Refining a nanobody against Prophage PssSM-03

The starting design is a nanobody (VHH) that sits against a helix and a neighbouring strand of a protein from Prophage PssSM-03. All structures and outcomes here are computed, and none has been tested experimentally.

Target sequence, possibly a single domain: MSKAFDMELFLTGVLTGSHTTRQRHLRQAKAIQTAIADHWQRDNPWTWQKKHLTWFLNHHVNLHAESTRYYYLLTMHLVVLRLGKTWQFTIRQR

Starting nanobody: QVQLVESGGGLVQPGRSLRLSCAASGYISSTSIMAWYRQAPGKQRELVASIVSEGLTIYADSVKGRFTISRDNGKNTVYLQMNSLKPEDTAVYYCNVPPGSYWGQGTQVTVSS

Modelled complex:
Amino acid sequence: MSKAFDMELFLTGVLTGSHTTRQRHLRQAKAIQTAIADHWQRDNPWTWQKKHLTWFLNHHVNLHAESTRYYYLLTMHLVVLRLGKTWQFTIRQR
Amino acid sequence: QVQLVESGGGLVQPGRSLRLSCAASGYISSTSIMAWYRQAPGKQRELVASIVSEGLTIYADSVKGRFTISRDNGKNTVYLQMNSLKPEDTAVYYCNVPPGSYWGQGTQVTVSS
Repeated sequence: MSKAFDMELFLTGVLTGSHTTRQRHLRQAKAIQTAIADHWQRDNPWTWQKKHLTWFLNHHVNLHAESTRYYYLLTMHLVVLRLGKTWQFTIRQR
Repeated sequence: QVQLVESGGGLVQPGRSLRLSCAASGYISSTSIMAWYRQAPGKQRELVASIVSEGLTIYADSVKGRFTISRDNGKNTVYLQMNSLKPEDTAVYYCNVPPGSYWGQGTQVTVSS
């Protein structure tokens, strides 16, 4: 069975805000999951390392408008918060 | 609705330090993201740093290693320690609770000889 790890269940405790805001975060978290699974073959965020998220930030952020880039950064914060990690990231400003 | 008040800006010489503060009125969840942005004349506003919790931070490449964001949830306050200031850091600095649309007046930072 090739079903993806349940990102909605994973993020339940850290998602905040309106329904619309939570759904945006969930869509973006699933996009992060898909990208990491496609490139690194890891769809379970409990197996992710800092390098997987750093790769996503640096390879996908410049494909989006500035506002969308900021929302991906917020979503990344929530993923890392849920993982319980203390990772610092650097983003290239355009 | 949350009001945000920035303070701590000023005119300083290159290489000096400033510490910015942002006090929020109203409720802010301990899991909310708090962030600093800056805008120089004629430029778009850019993210400087963001924080959810101690140790979970993102920095702009241009300020890496020089600026440190921190947060005091007991006082609903976020800080930006700015070391080794450069003329290109000159801007109005704003804090925000993304993705919120509430922007304060900001605090001016001017770095010049």

Residues are numbered sequentially along each chain, not by an antibody scheme. The binder's CDR2 supplies most of the interface. Its Gly55, Thr57 and Tyr59, followed by framework Asp61, form backbone hydrogen bonds with the target strand at Trp87, Phe89 and Ile91. Binder Val52, Leu56 and Ile58 gather around His77 on the target helix, while CDR1 and CDR3 touch target Leu74. This design is the current lead as we begin.

1. Problem: By your best estimate, does Gly55→Ser in CDR2 strengthen, weaken or preserve binding? Solution: It strengthens it, by this estimate, and the candidate becomes the current lead. Serine retains glycine's backbone bond to target Trp87 and adds a hydrogen bond to target His77. The pose shifts: binder Ile33 leaves His77, but Leu47, Leu56 and Thr57 gain contacts with the target strand. The new hydroxyl may help tie the loop to the helix.

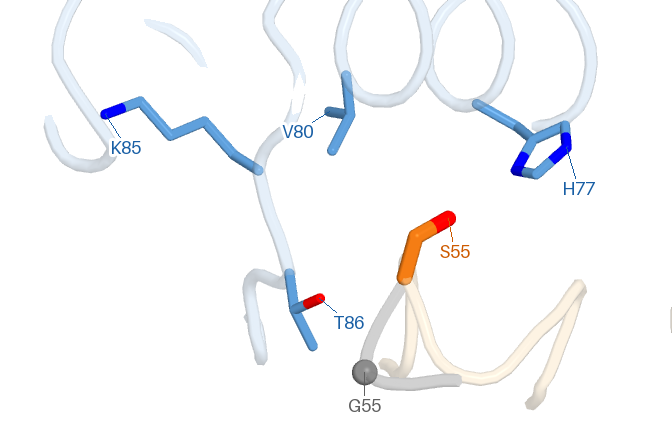
Gly55→Ser is shown near target His77, Val80, Lys85 and Thr86, with the old side chain gray, the new one orange and target residues blue. These views use one predicted model apiece and draw its polar contacts as dashes; the text follows the consensus of the predictions, so the two can differ.

2. Problem: Is the candidate combining Glu54→Thr, Leu56→Phe and Ile58→Arg in CDR2 worse at binding than the current lead? Solution: Yes, it is predicted to be far worse. In the lead, Glu54 only grazes target Thr86, Leu56 rests on target Met76, His77 and Phe89, and Ile58 meets target Leu73 and Ile91. The candidate has no reliable placement. Burying arginine among nonpolar residues could be costly, but no single substitution can be blamed.

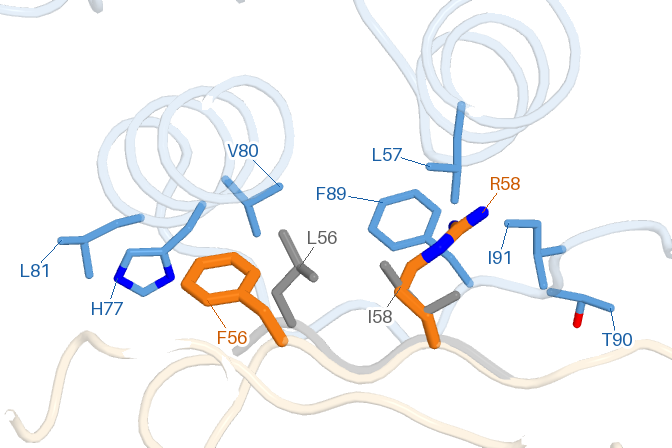
Ile58→Arg and Leu56→Phe are laid onto the earlier pose, near target Leu57, His77, Phe89 and Ile91.

3. Problem: If we make Ile58→Leu, do we lose affinity? Solution: Yes, predicted affinity falls, and the lead stays. Isoleucine fits between target Leu73 and Ile91, whereas leucine yields no trustworthy pose. Both are equally large and nonpolar, so shape probably matters: isoleucine branches next to the backbone, which suits a strand.

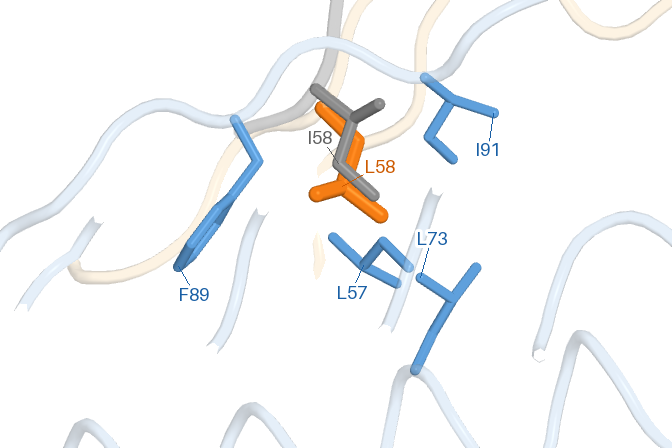
Ile58→Leu is shown with target Leu57, Leu73, Phe89 and Ile91.

4. Problem: Would you expect Ser55→Asp to strengthen, weaken or preserve binding? Solution: It weakens it greatly, by this estimate. Serine bonds to target His77 and Trp87, but with aspartate the binder cannot be placed with confidence. A charged carboxylate may be too hard to strip of water at a site that suits a neutral hydroxyl.

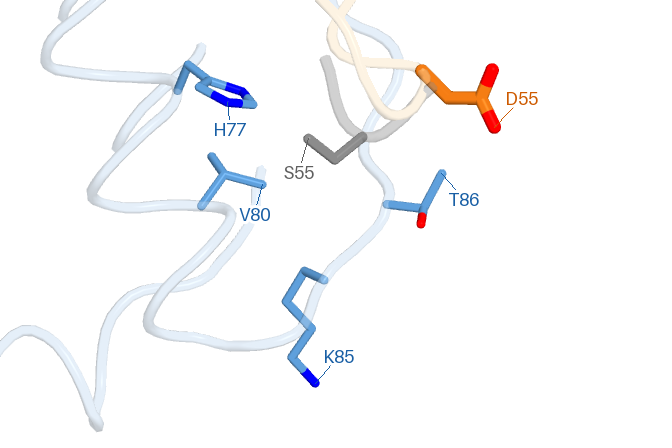
Ser55→Asp is laid onto the earlier pose, near target His77, Val80 and Lys85.

5. Problem: Is the Thr57→Val candidate a worse binder than the current lead? Solution: Yes, much worse in the prediction. Thr57 pairs through its backbone with target Trp87 and Phe89, while valine leaves the pose uncertain. Valine has nearly the same shape and could make the same backbone bonds, so the contacts do not explain this. Threonine's hydroxyl may support the binder's own conformation.

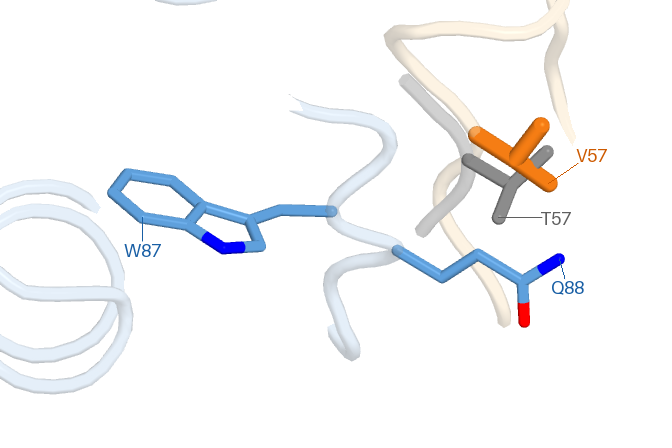
Thr57→Val is shown beside target Trp87 and Gln88.

6. Problem: Does making Val52→Tyr in CDR2 cost affinity? Solution: Yes, modelled affinity drops. Valine lies against target His77, whereas tyrosine touches target Leu81 instead. Binder Tyr37 gains a contact with target Tyr70, but Ile33 and Pro99 lose theirs, and Ser55 loses its backbone bond to target Trp87. The large ring seems to unseat the binder.

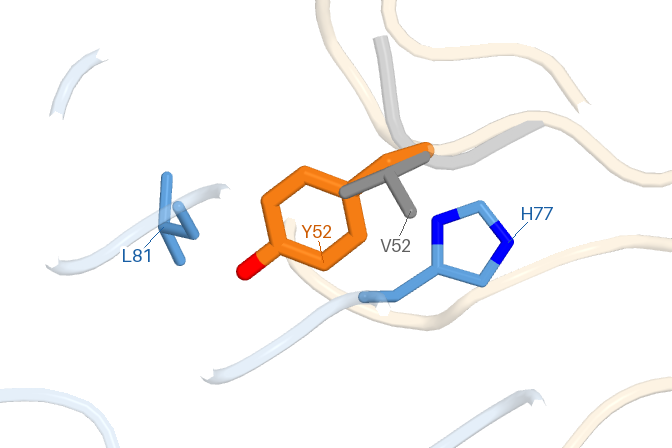
Val52→Tyr is shown near target His77 and Leu81, with the old binder laid onto the new pose.

7. Problem: What is your best estimate for Val52→Pro: stronger, weaker or unchanged binding? Solution: Weaker, by this estimate. Proline only brushes target Leu73 and His77, giving up valine's firmer contact with the histidine, although binder Ser53 now reaches it. Being compact is apparently not enough, and proline may also constrain the loop.

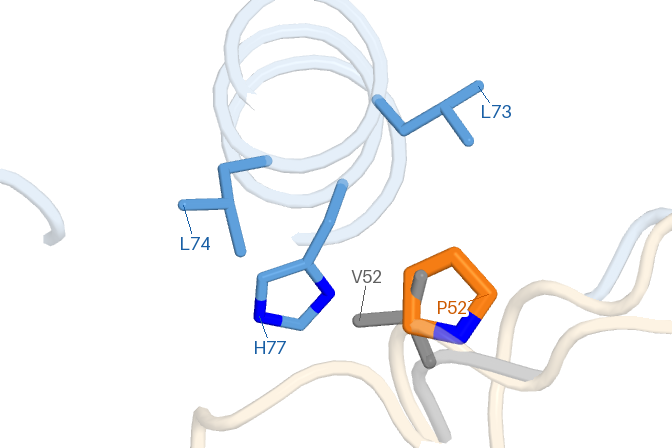
Val52→Pro is shown with target Leu73, Leu74 and His77.

8. Problem: Is the Ser55→Thr candidate worse at binding than the current lead? Solution: No, it is predicted to be about equivalent, and the lead keeps serine. Threonine makes the same bonds to target His77 and Trp87. Set beside glycine and aspartate, this suggests that a small, uncharged hydroxyl is the useful feature.

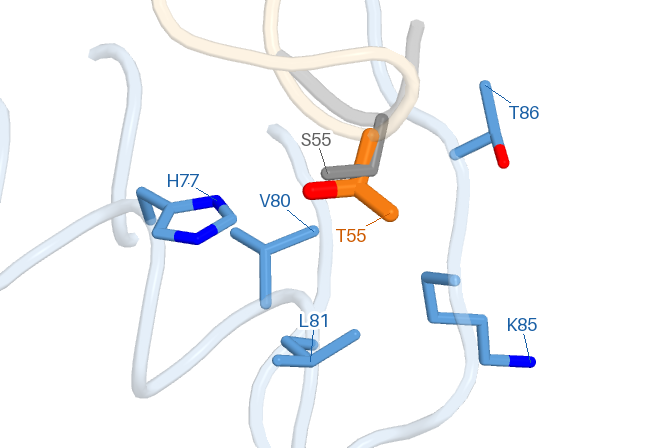
Ser55→Thr is shown with target His77, Val80, Leu81 and Lys85.

9. Problem: If we make Leu56→Phe alone, do we lose affinity? Solution: No, the predicted gain is large, and this becomes the current lead. Phenylalanine keeps leucine's contacts with target Met76, His77 and Phe89 and adds Leu73 and Val80. Binder Ser53 also settles against target His77, and Lys64 hydrogen-bonds to target Thr90. The flat ring appears to fill the nonpolar pocket between helix and strand. Candidate 2 therefore probably suffered from its other substitutions.

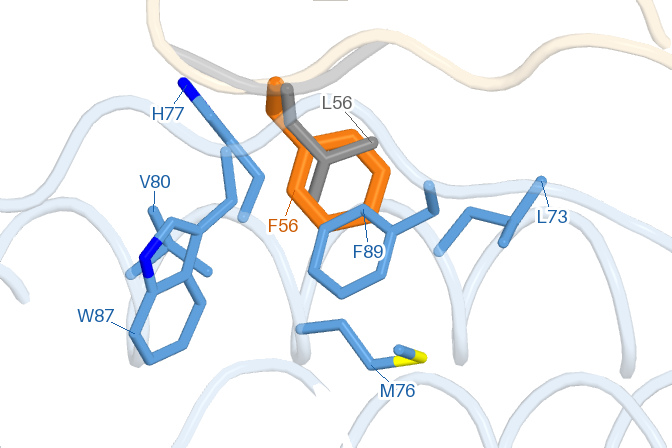
Leu56→Phe is shown among target Leu73, Met76, His77, Val80 and Phe89.

10. Problem: Do you estimate that Phe56→Trp strengthens, weakens or preserves binding? Solution: It weakens it sharply, by this estimate. Tryptophan retains most of the pocket contacts but misses target Leu73. Binder Ser53 no longer leans on target His77, Thr57 loses its backbone bond to target Trp87, and Asp61 leaves target Thr90. The double ring is probably too bulky to seat without disturbing the strand pairing.

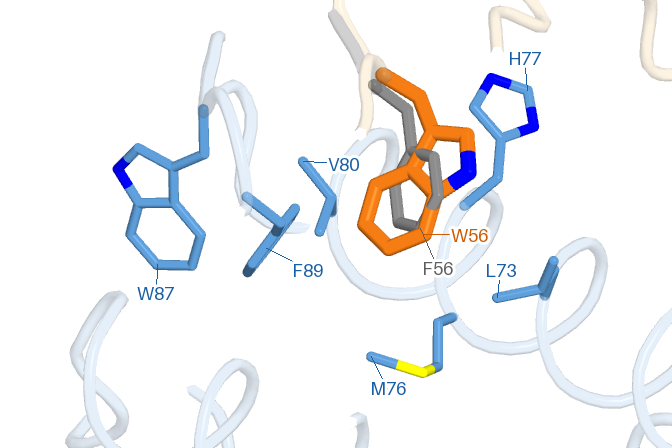
Phe56→Trp is shown among target Leu73, Met76, His77, Trp87 and Phe89.

11. Problem: Does the Phe56→Ile candidate bind worse than the current lead? Solution: Yes, far worse as modelled. Isoleucine touches target His77, Val80 and Leu81 but loses Leu73, Met76 and Phe89. New contacts from binder Leu47 and Ile58 come with losses at Ser53 and Lys64. This shorter, branched side chain seems to stay at the pocket's rim.

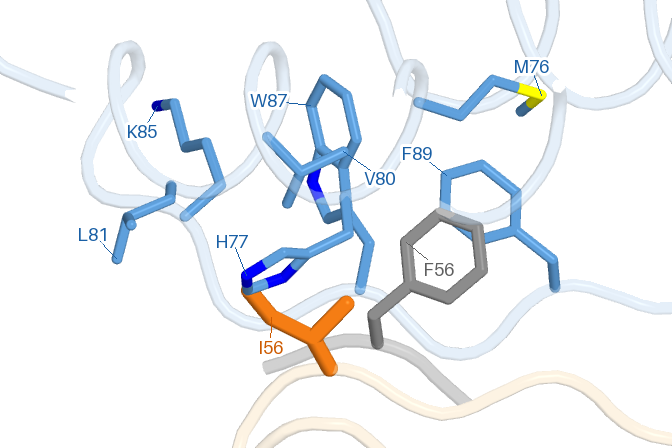
Phe56→Ile is shown with target Met76, His77, Val80, Leu81 and Phe89.

12. Problem: If we make Val52→Phe, Ser55→Gly and Tyr59→Leu together in CDR2, do we lose affinity? Solution: Yes, predicted affinity falls steeply. In the lead, Val52 contacts target His77, Ser55 and Tyr59 pair with the target strand, and Tyr59 also covers target Gln88. No dependable pose emerges for the candidate. A ring at 52 and glycine at 55 each fared less well earlier, but their effects here cannot be separated from the leucine's.

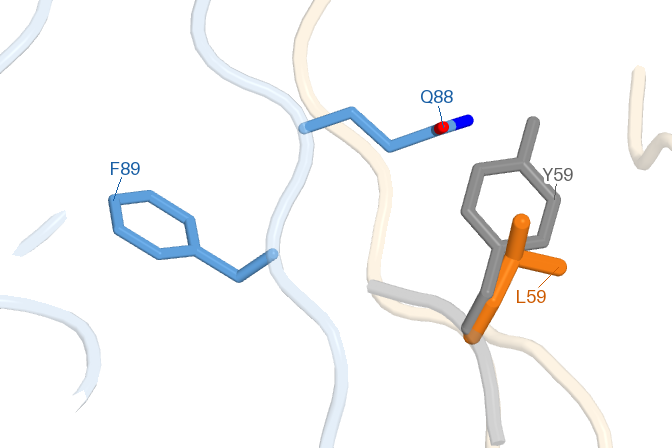
Tyr59→Leu is shown beside target Gln88 and Phe89.

13. Problem: By your estimate, do Val52→Ser, Ser53→Thr and Thr57→Met together strengthen, weaken or preserve binding? Solution: They weaken it greatly, by this estimate. Ser52 touches and hydrogen-bonds to target His77, but Thr53 loses the equivalent contacts that Ser53 makes in the lead. Met57 keeps the backbone pairing and reaches target Gln88, which binder Tyr59 leaves. Binder Ile33 moves from target Tyr70 to His77. These exchanges do not single out a cause.

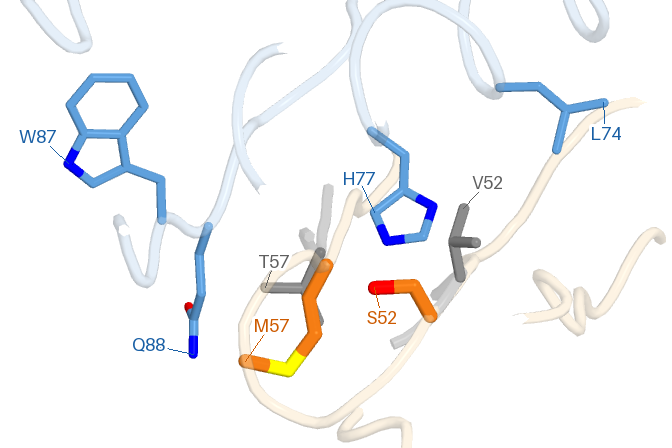
Thr57→Met and Val52→Ser are shown with target Leu74, His77, Trp87 and Gln88.

14. Problem: Is the Thr57→Pro candidate worse at binding than the current lead? Solution: Yes, it is expected to be much worse. Proline touches target Gln88 and keeps the backbone bond to Phe89, but loses the one to Trp87. Binder Ser55 also lets go of target Trp87, and Ser53 of His77. Proline has no amide hydrogen to donate, which likely frays this end of the pairing.

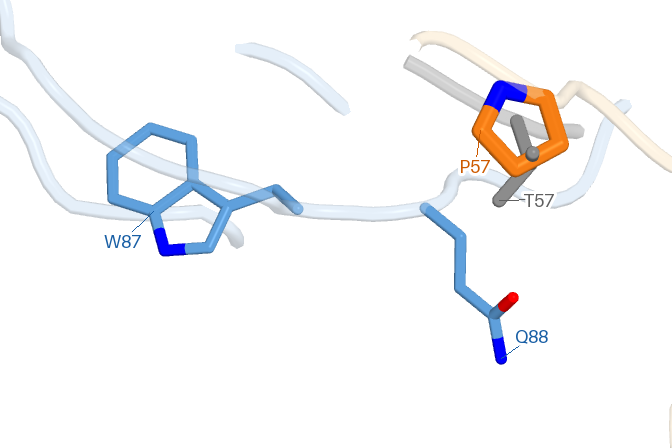
Thr57→Pro is shown beside target Trp87 and Gln88.

15. Problem: If we make Tyr59→Ser, do we lose affinity? Solution: Yes, computed affinity falls. The backbone bonds to target Phe89 and Ile91 survive, but serine loses tyrosine's contact with Gln88. Binder Leu47 gains a bond to target Gln93, while Asp61 and Lys64 lose contacts with target Thr90. Serine may offer too little surface to cover the strand.

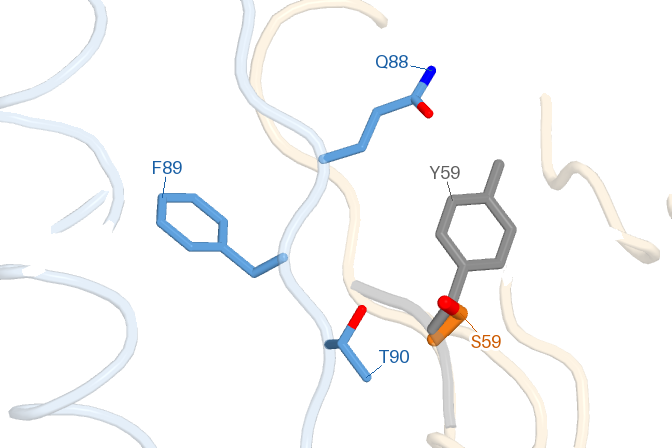
Tyr59→Ser is shown with target Gln88, Phe89 and Thr90.

16. Problem: What do you estimate for Ile33→Leu in CDR1, Tyr59→Val in CDR2 and Pro98→Asn in CDR3 together: stronger, weaker or unchanged binding? Solution: Stronger, by this estimate, and all three enter the current lead. Leu33 keeps target Tyr70 and Leu73 but drops Leu74. Val59 preserves the backbone bonds and the contact with target Gln88, though binder Asp61 and Lys64 again lose Thr90 contacts. Where proline only skimmed target Glu66 and Tyr70, Asn98 lies against both and hydrogen-bonds to Glu66, as binder Ser101 now does too. This polar anchor plausibly helps, but no substitution is tested alone.

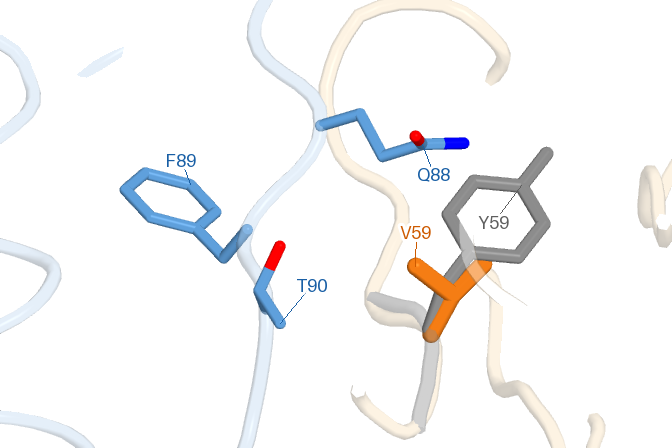
Tyr59→Val is shown with target Gln88, Phe89 and Thr90.

17. Problem: Is the Phe56→Leu candidate a worse binder than the current lead? Solution: Yes, it is predicted to be worse, so phenylalanine stays. Leucine keeps target Met76, His77 and Phe89 but gives up Leu73 and Val80. This mirrors candidate 9 and supports the inference that filling the pocket matters.

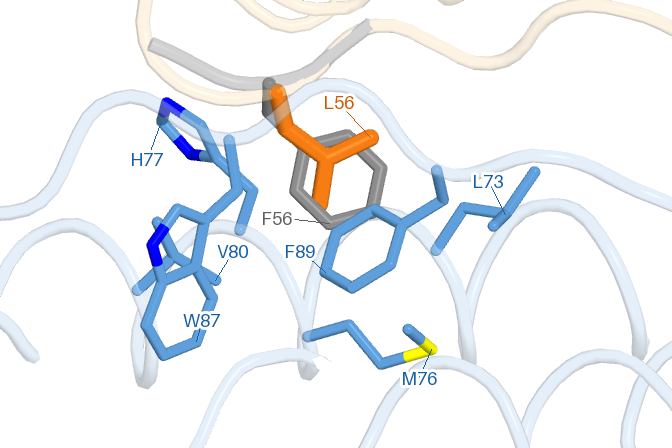
Phe56→Leu is shown among target Leu73, Met76, His77, Val80 and Phe89.

The best design overall is candidate 16, carrying Ile33→Leu, Gly55→Ser, Leu56→Phe, Tyr59→Val and Pro98→Asn. It is predicted to bind far better than the start, with a confidently modelled interface.

Final nanobody: QVQLVESGGGLVQPGRSLRLSCAASGYISSTSLMAWYRQAPGKQRELVASIVSESFTIVADSVKGRFTISRDNGKNTVYLQMNSLKPEDTAVYYCNVNPGSYWGQGTQVTVSS

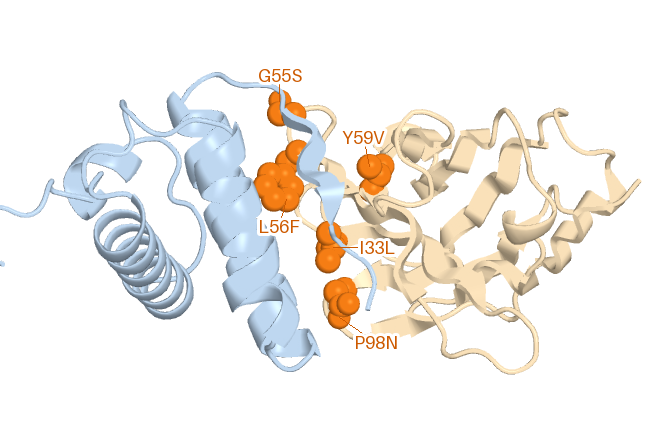
The whole final complex is shown with the target pale blue, the binder pale orange and the side chains that differ from the start as orange spheres.

The predictions favor a binder that pairs with the target strand at Trp87, Phe89 and Ile91, through the backbone of its positions 55, 57, 59 and 61, while filling the space beside the helix. Phenylalanine at binder position 56 suits the pocket of target Leu73, Met76, His77, Val80 and Phe89 better than leucine, isoleucine or tryptophan. They also favor isoleucine at 58, threonine at 57, valine at 52 and a small neutral hydroxyl at 55, although in the final design it is Ser53 that hydrogen-bonds to target His77. Position 59 appears to need enough side chain to touch target Gln88, as tyrosine and valine do. CDR3 hydrogen bonds to target Glu66 look helpful, but the evidence comes only from combined substitutions. The predictions argue against aspartate at 55, tyrosine at 52, proline at 52 or 57 and serine at 59, and even against the seemingly mild Thr57→Val and Ile58→Leu.